# A minibinder against the recombinase domain of XerC

The binder covers a largely helical surface on the Tyr recombinase domain of XerC from Mycobacterium sp. Arginines and histidines line much of this surface, with a leucine-rich patch and the domain's N-terminal loop alongside.

Target sequence: TLPAVLRQDQARDALDAANSGAQQGDPLALRDRLIVEMLYATGIRVSELCGLDIDDVDTSRRLLRVLGKGDKQRTVPFGEPAEQALRAWLTSGRPALATAESGPALLLGARGRRLDPRQARTVVHETVGAVAGAPDIGPHGLRHSAATHLLEGGADLRIVQELLGHSTLATTQLYTHVTVARLRAVHD

Starting binder, 87 residues: MSSPEVMRELYKIADKVEDEDDYPIMEEASDAAFIIFFKLSPGEVEGLDELLDIAVERLTKIIEKYPQFKDILEKIIRTLREAVANR

Folding the sequences together gives this model.
């Protein structure tokens, strides 16, 4: 039996709540929607998310360049819901928070500096905590939920291990190209 | 411990480590534990010993720095060892 994670309906409810909270265009709500949408869509670590620069995201191809352990890069696809959250953030959220100190950071704290992983973890707990019956799992559980849901949708275990950045079997560009194509098929 | 109980405890401990450099250590241990339980569900055995070594090594580092988590983390380690041994 798989470890306890969010059910698919609970994950949908969390994402719907974040989307509803962002409907008024509040910059922090737009950021928070993107945090949870991107973590769920990609399964990346919260520290990896906070470390993203604007240039690491290719919105048109729906690809994310992630720098992981040991300076290893991987390319991770994301689907339309994360793309929509990203566009709303880049158009209306980030410009409202950005300052001279923001640099190239994709995600910002309330003072305009690169988002602190601790704050991102709080956002995940609050978003999931709003869903009745959902376990309080934080970013680890959200990424493990995403991995479980991909497997339930037919993804290969090797693809899931690559997504999580645990590359005991996967290496280099060949597996990355295969993984991206398969993840796009499942996410879409 | 059941696999859901193991994972919930690991998630809780990760949020309680005081040094931000320890959070990635908990992430690595949690990922290894998750993959172990995931592989065991369909009965896959490849790589289980290596994943167990990773989880044990990482959790031992946390025990050394945060002795308040020793009892629960040792129980988790025993659970993981037994799960891998009984495959």
């Amino acid at each position: 039996t798989l470890p306890a994670v969010l059910r698919q309906d609970q994950a949908r409810d969390a994402l719907d709540a974040a989307n509803s909270g962002a409907q008024q265009g509040d910059p922090l709500a737009l950021r928070d929607r993107l945090i949870v949408e991107m973590l769920y869509a990609t399964g990346i670590r919260v520290s990896e998310l906070c470390g993203l620069d604007i240039d690491d995201v290719d919105t048109s191809r729906r690809l994310l360049r992630v720098l992981g352990k040991g300076d290893k890069q991987r390319t991770v696809p994301f689907g339309e819901p994360a793309e929509q959250a990203l566009r709303a953030w880049l158009t209306s959220g980030r410009p409202a928070l950005a300052t001279a100190e923001s640099g190239p950071a994709l995600l910002l704290g309330a003072r305009g500096r690169r988002l602190d992983p601790r704050q991102a973890r709080t956002v995940v707990h609050e978003t999931v905590g709003a869903v009745a019956g959902a376990p309080d799992i934080g970013p680890h559980g959200l990424r493990h939920s995403a991995a479980t849901h991909l497997l339930e949708g037919g993804a290969d275990l090797r693809i899931v291990q690559e997504l999580l950045g645990h590359s005991t079997l996967a290496t280099t560009q060949l597996y990355t190209h295969v993984t991206v194509a398969r993840l796009r098929a499942v996410h879409d | 411990m059941s696999s859901p109980e193991v994972m919930r405890e690991l998630y809780k401990i990760a949020d309680k480590v005081e040094d931000e450099d320890d959070y990635p250590i908990m992430e690595e241990a949690s990922d290894a534990a998750f993959i172990i339980f995931f592989k065991l569900s369909p009965g896959e055995v490849e790589g289980l010993d290596e994943l167990l070594d990773i989880a044990v090594e990482r959790l031992t580092k946390i025990i050394e720095k945060y002795p308040q988590f020793k009892d629960i983390l040792e129980k988790i380690i025993r659970t993981l060892r037994e799960a891998v041994a009984n495959r």

All structures and binding changes here come from computational prediction rather than measurement. Each variant is built on and compared with the baseline, the best design so far.

## Pro24→Glu

The predicted outcome of Pro24→Glu is a gain of affinity. In the binder's second helix, proline has no steady target contact, whereas glutamate just reaches target Ser47. Removing a helix-disrupting proline may help, as may adding negative charge near a basic surface. Glu24 joins the baseline.

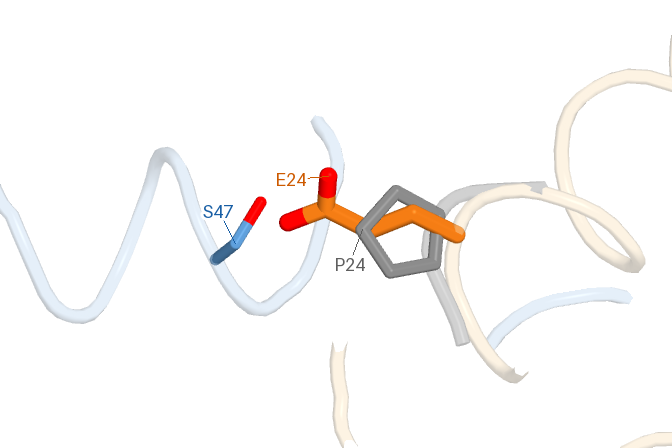
Pro24→Glu beside target Ser47, with the old side chain gray, the new one orange and the target blue. Here and below, any dashes link polar atoms that lie close in one sampled model; the text goes by what most predictions agree on, which may be fewer bonds.

## Glu50→Ser

With Glu50→Ser present, the binder's hold on the target is expected to stay the same. Serine gives up glutamate's packing against target Thr168, suggesting that this third-helix contact is dispensable. The baseline keeps Glu50.

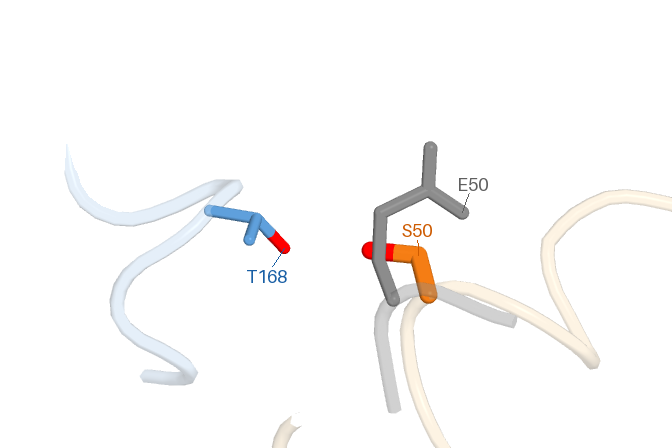
Glu50→Ser with target Thr168.

## Val17→Ile

In predicted binding, Val17→Ile is an improvement over the baseline. This loop position previously lacks a steady contact, but now its backbone hydrogen-bonds to target Arg121. The larger side chain may act indirectly, settling the loop into a suitable shape. Ile17 is carried forward.

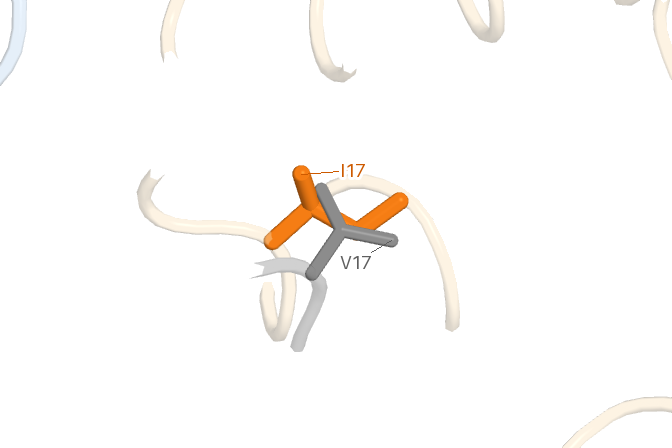
Val17→Ile, with no target residue near enough to draw.

## Asp21→Glu

In the Asp21→Glu variant, modelled recognition of the target is intact. Neither acid makes a lasting target contact from this second-helix position, so the extra methylene probably matters little. Asp21 stays.

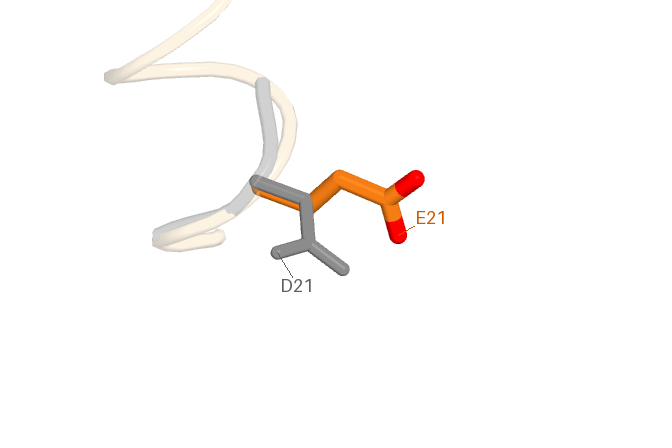
Asp21→Glu, with no target residue close enough to show.

## Tyr23→Lys

Carrying Tyr23→Lys, the binder is severely impaired in predicted binding. Tyrosine, in the second helix, lies against target Arg121 and His140. Lysine retains only Arg121, and the binder's Ile17 loses its backbone hydrogen bond. A flexible, positive chain seems a poor substitute for a flat ring beside these residues. Tyr23 stays.

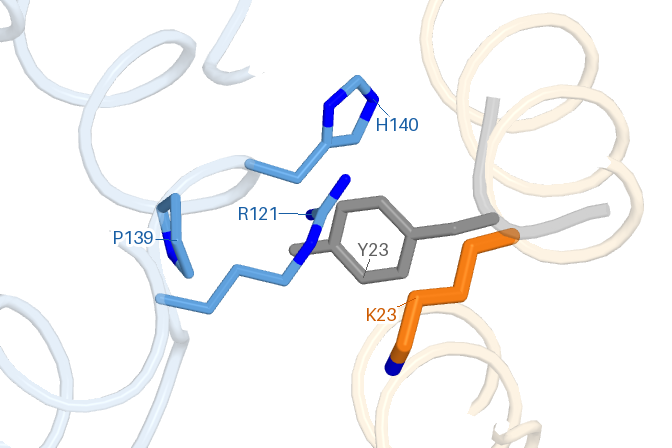
Tyr23→Lys with target Arg121, Pro139 and His140.

## Glu20→Asp

Computed affinity following Glu20→Asp is maintained. Both acids, early in the second helix, touch target Pro117. The shorter aspartate loses the salt bridge to target Arg121 and sits near the like charge of target Asp116. The binder also shifts, perhaps offsetting those costs. The baseline is unchanged.

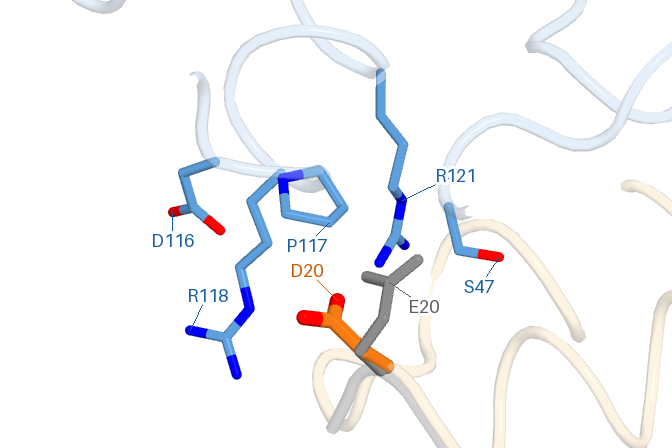
Glu20→Asp with target Ser47, Asp116, Pro117, Arg118 and Arg121.

## Ser3→Lys and Phe37→Tyr

For Ser3→Lys with Phe37→Tyr, the prediction is a gain of affinity. Position 3, in the first helix, loses its hydrogen bond to the backbone of target Thr1. Neither ring at position 37, in the second helix, steadily touches the target.

Elsewhere, binder Arg8 now rests against target Leu2 and hydrogen-bonds to its backbone. The benefit may therefore be indirect, and it cannot be assigned to either mutation alone. Both enter the baseline.

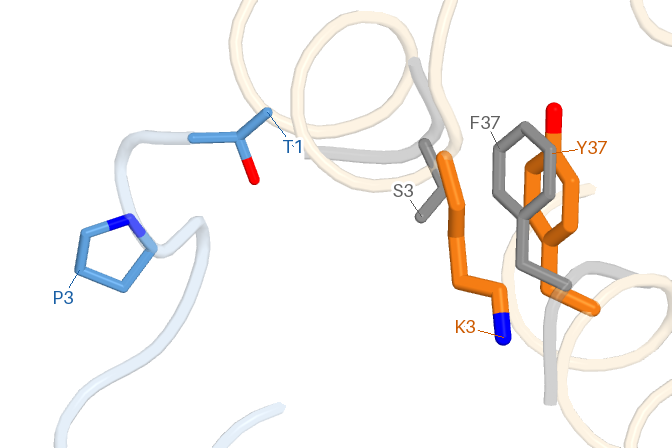
Ser3→Lys and Phe37→Tyr with target Thr1 and Pro3.

## Glu28→Asp and Phe38→Ile

With Glu28→Asp and Phe38→Ile in the second helix, the binder's grip is predicted to hold. Aspartate keeps the salt bridge to target Lys69 and adds another to Arg45. Isoleucine, like phenylalanine, nestles against target Leu151 and Leu157, suggesting that this patch accepts aliphatic as well as aromatic bulk. Neither mutation is kept.

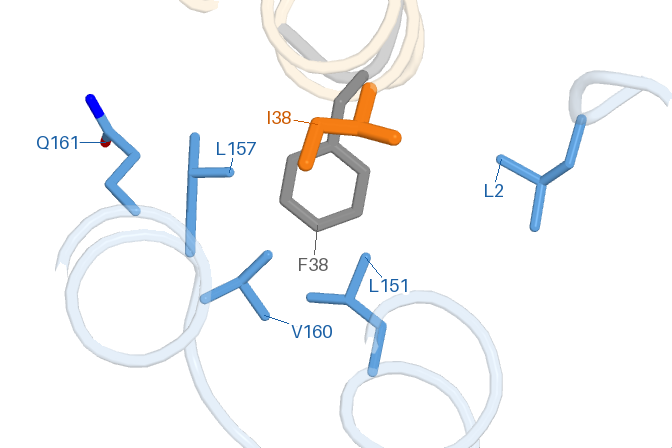
Phe38→Ile with target Leu2, Leu151, Leu157, Val160 and Gln161.

## Glu28→Gln

In modelled binding, Glu28→Gln is neither a gain nor a loss. The neutral amide trades the salt bridge with target Lys69 for a hydrogen bond to the backbone of target Thr168 and packing against Leu169. Charge here thus appears replaceable. Glu28 remains.

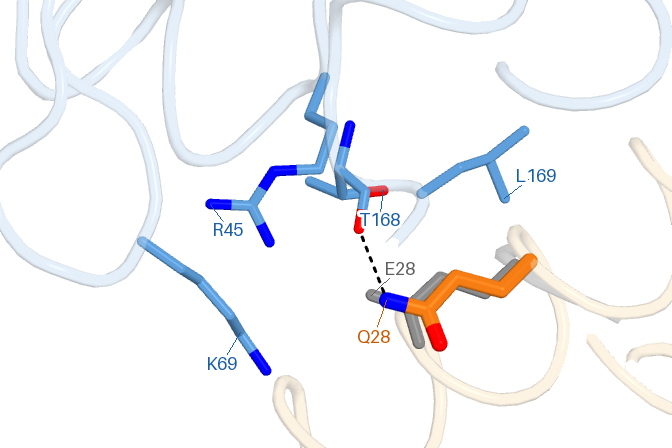
Glu28→Gln with target Arg45, Lys69, Thr168 and Leu169.

## Glu28→Asp and Asp31→Glu

In the variant combining Glu28→Asp and Asp31→Glu, predicted recognition is far poorer. Asp28 again pairs with target Arg45 and Lys69, and also touches Thr168. Midway along the second helix, Asp31 forms a salt bridge with target Arg143 and a hydrogen bond with His144. Glu31 keeps the bridge but hydrogen-bonds to target Thr168 instead.

Since Asp28 is tolerated in the earlier pairing, the extra length at position 31 is the likelier cause, though no variant isolates it. The baseline takes neither mutation.

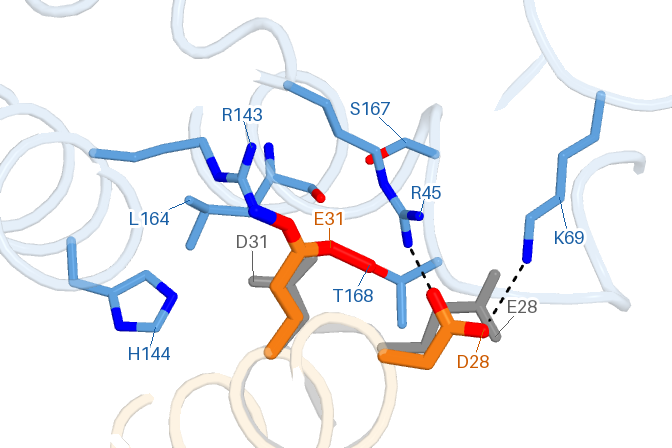
Glu28→Asp and Asp31→Glu amid target residues including Arg45, Lys69, Arg143, His144 and Thr168.

## Lys39→Thr

Carrying Lys39→Thr, the binder is expected to bind far more weakly. Lysine, late in the second helix, only grazes target Gln161, yet with threonine the binder cannot be placed reliably on the target. The contacts do not explain so large a loss. Lys39 stays.

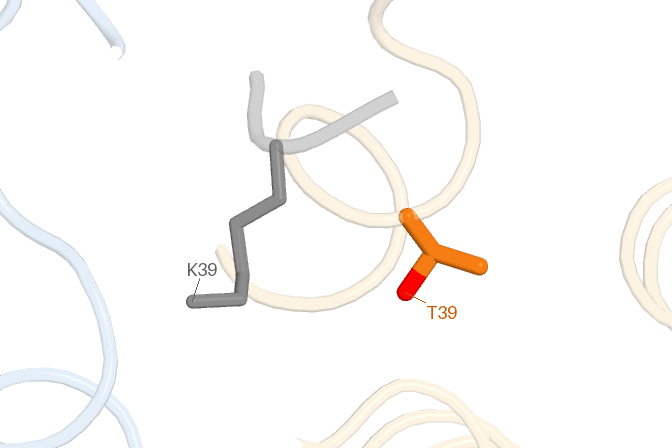
Lys39→Thr, with the old binder overlaid on the new pose and no target residue near enough to draw.

## Pro4→Val and Tyr23→Asn

Predicted affinity following Pro4→Val and Tyr23→Asn decreases sharply. In the first helix, proline brushes target Thr1, Leu2 and Ala4, while valine leans on target Pro3. Asn23 hydrogen-bonds to target His140 but lacks the ring's packing against it and Arg121, and the binder shifts. Losing the ring plausibly contributes, although valine's effect is not separated. Both mutations are dropped.

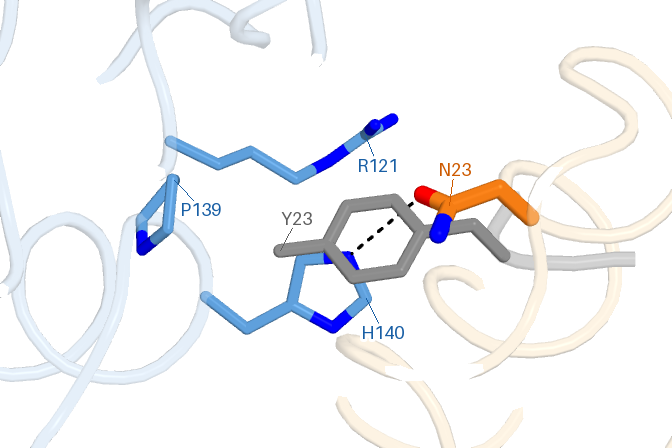
Tyr23→Asn with target Arg121, Pro139 and His140.

## Tyr23→Ala

The computed outcome of Tyr23→Ala is a large loss of affinity. Alanine scarcely reaches target Arg121 and loses His140, and the binder moves. Because alanine adds no charge, missing ring packing is the simplest explanation shared by all the replacements here. Tyr23 is retained.

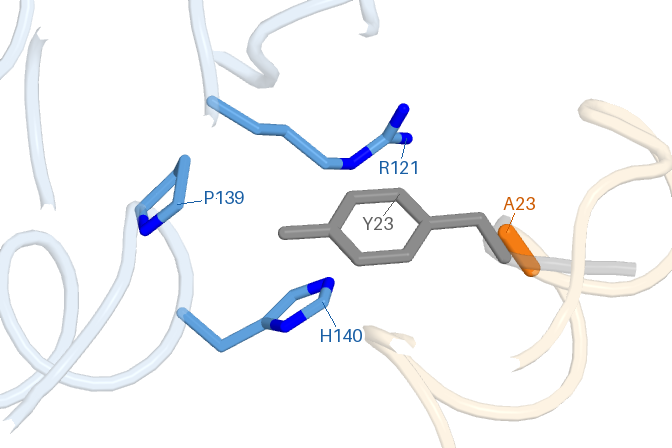
Tyr23→Ala with target Arg121, Pro139 and His140.

## Asp31→Tyr

With Asp31→Tyr present, the binder's hold is predicted to loosen greatly. Tyrosine spreads over target His144, Gln161, Leu164, His166 and Leu169 in a shifted pose, but loses the salt bridge to Arg143 and the hydrogen bond to His144. Added packing apparently cannot replace a well-placed short acid, a reading that also fits the Glu31 variant. Asp31 stays.

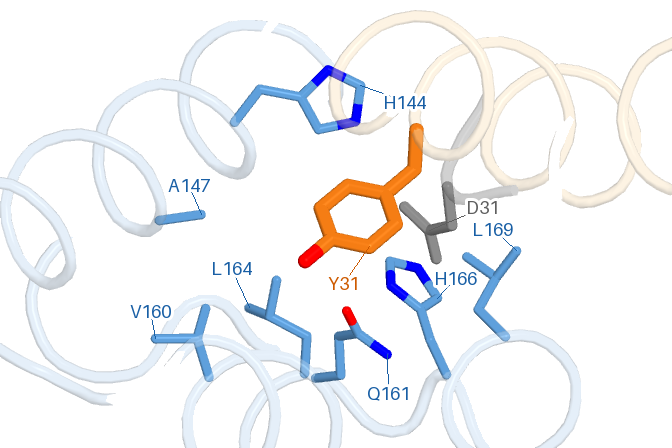
Asp31→Tyr amid target residues including His144, Gln161, Leu164, His166 and Leu169.

## Glu24→Asn

In predicted binding, Glu24→Asn is about level with the baseline. Both side chains hydrogen-bond to target Ser47. The earlier gain here therefore probably owes more to proline's removal or a polar contact than to negative charge. Glu24 remains.

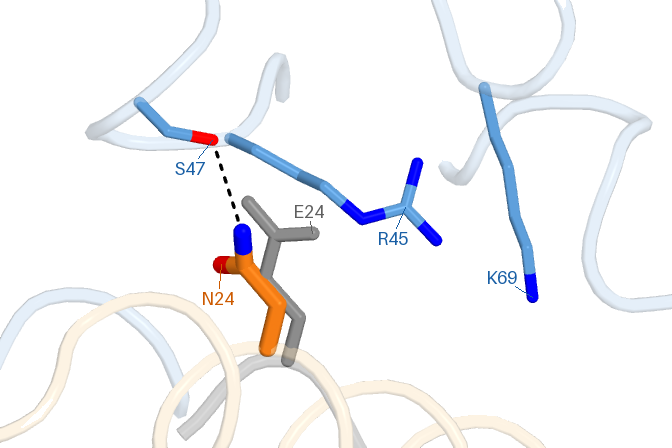
Glu24→Asn with target Arg45, Ser47 and Lys69.

## The resulting design

The best design carries Ser3→Lys, Val17→Ile, Pro24→Glu and Phe37→Tyr. Its predicted binding is far better than the starting binder's, and its interface is modelled with confidence.

Final sequence: MSKPEVMRELYKIADKIEDEDDYEIMEEASDAAFIIYFKLSPGEVEGLDELLDIAVERLTKIIEKYPQFKDILEKIIRTLREAVANR

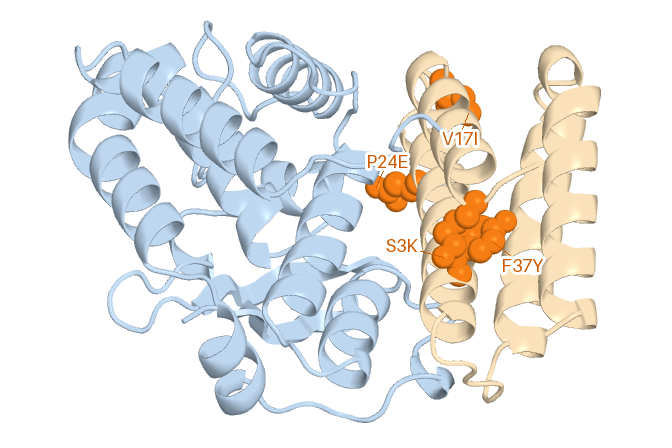
The whole final complex, with the target pale blue, the binder pale orange and side chains that differ from the start as orange spheres.

## What this target wants from a binder

The predictions favor an aromatic ring at binder position 23, against target Arg121 and His140, and a short acid at 31, engaging target Arg143 and His144. They also favor isoleucine at 17, a polar residue over proline at 24, and Lys3 with Tyr37 as a pair. Lys39 is best kept, although its role is unclear.

Binder Tyr11 and Phe34 pack around target His144, and binder Glu27 pairs with target Arg45 and Arg143, though no variant tests these positions. There is apparent latitude at binder positions 20, 21, 28 and 50, and for another hydrophobic side chain at 38. The predictions argue against removing the ring at 23, enlarging the side chain at 31 or placing threonine at 39.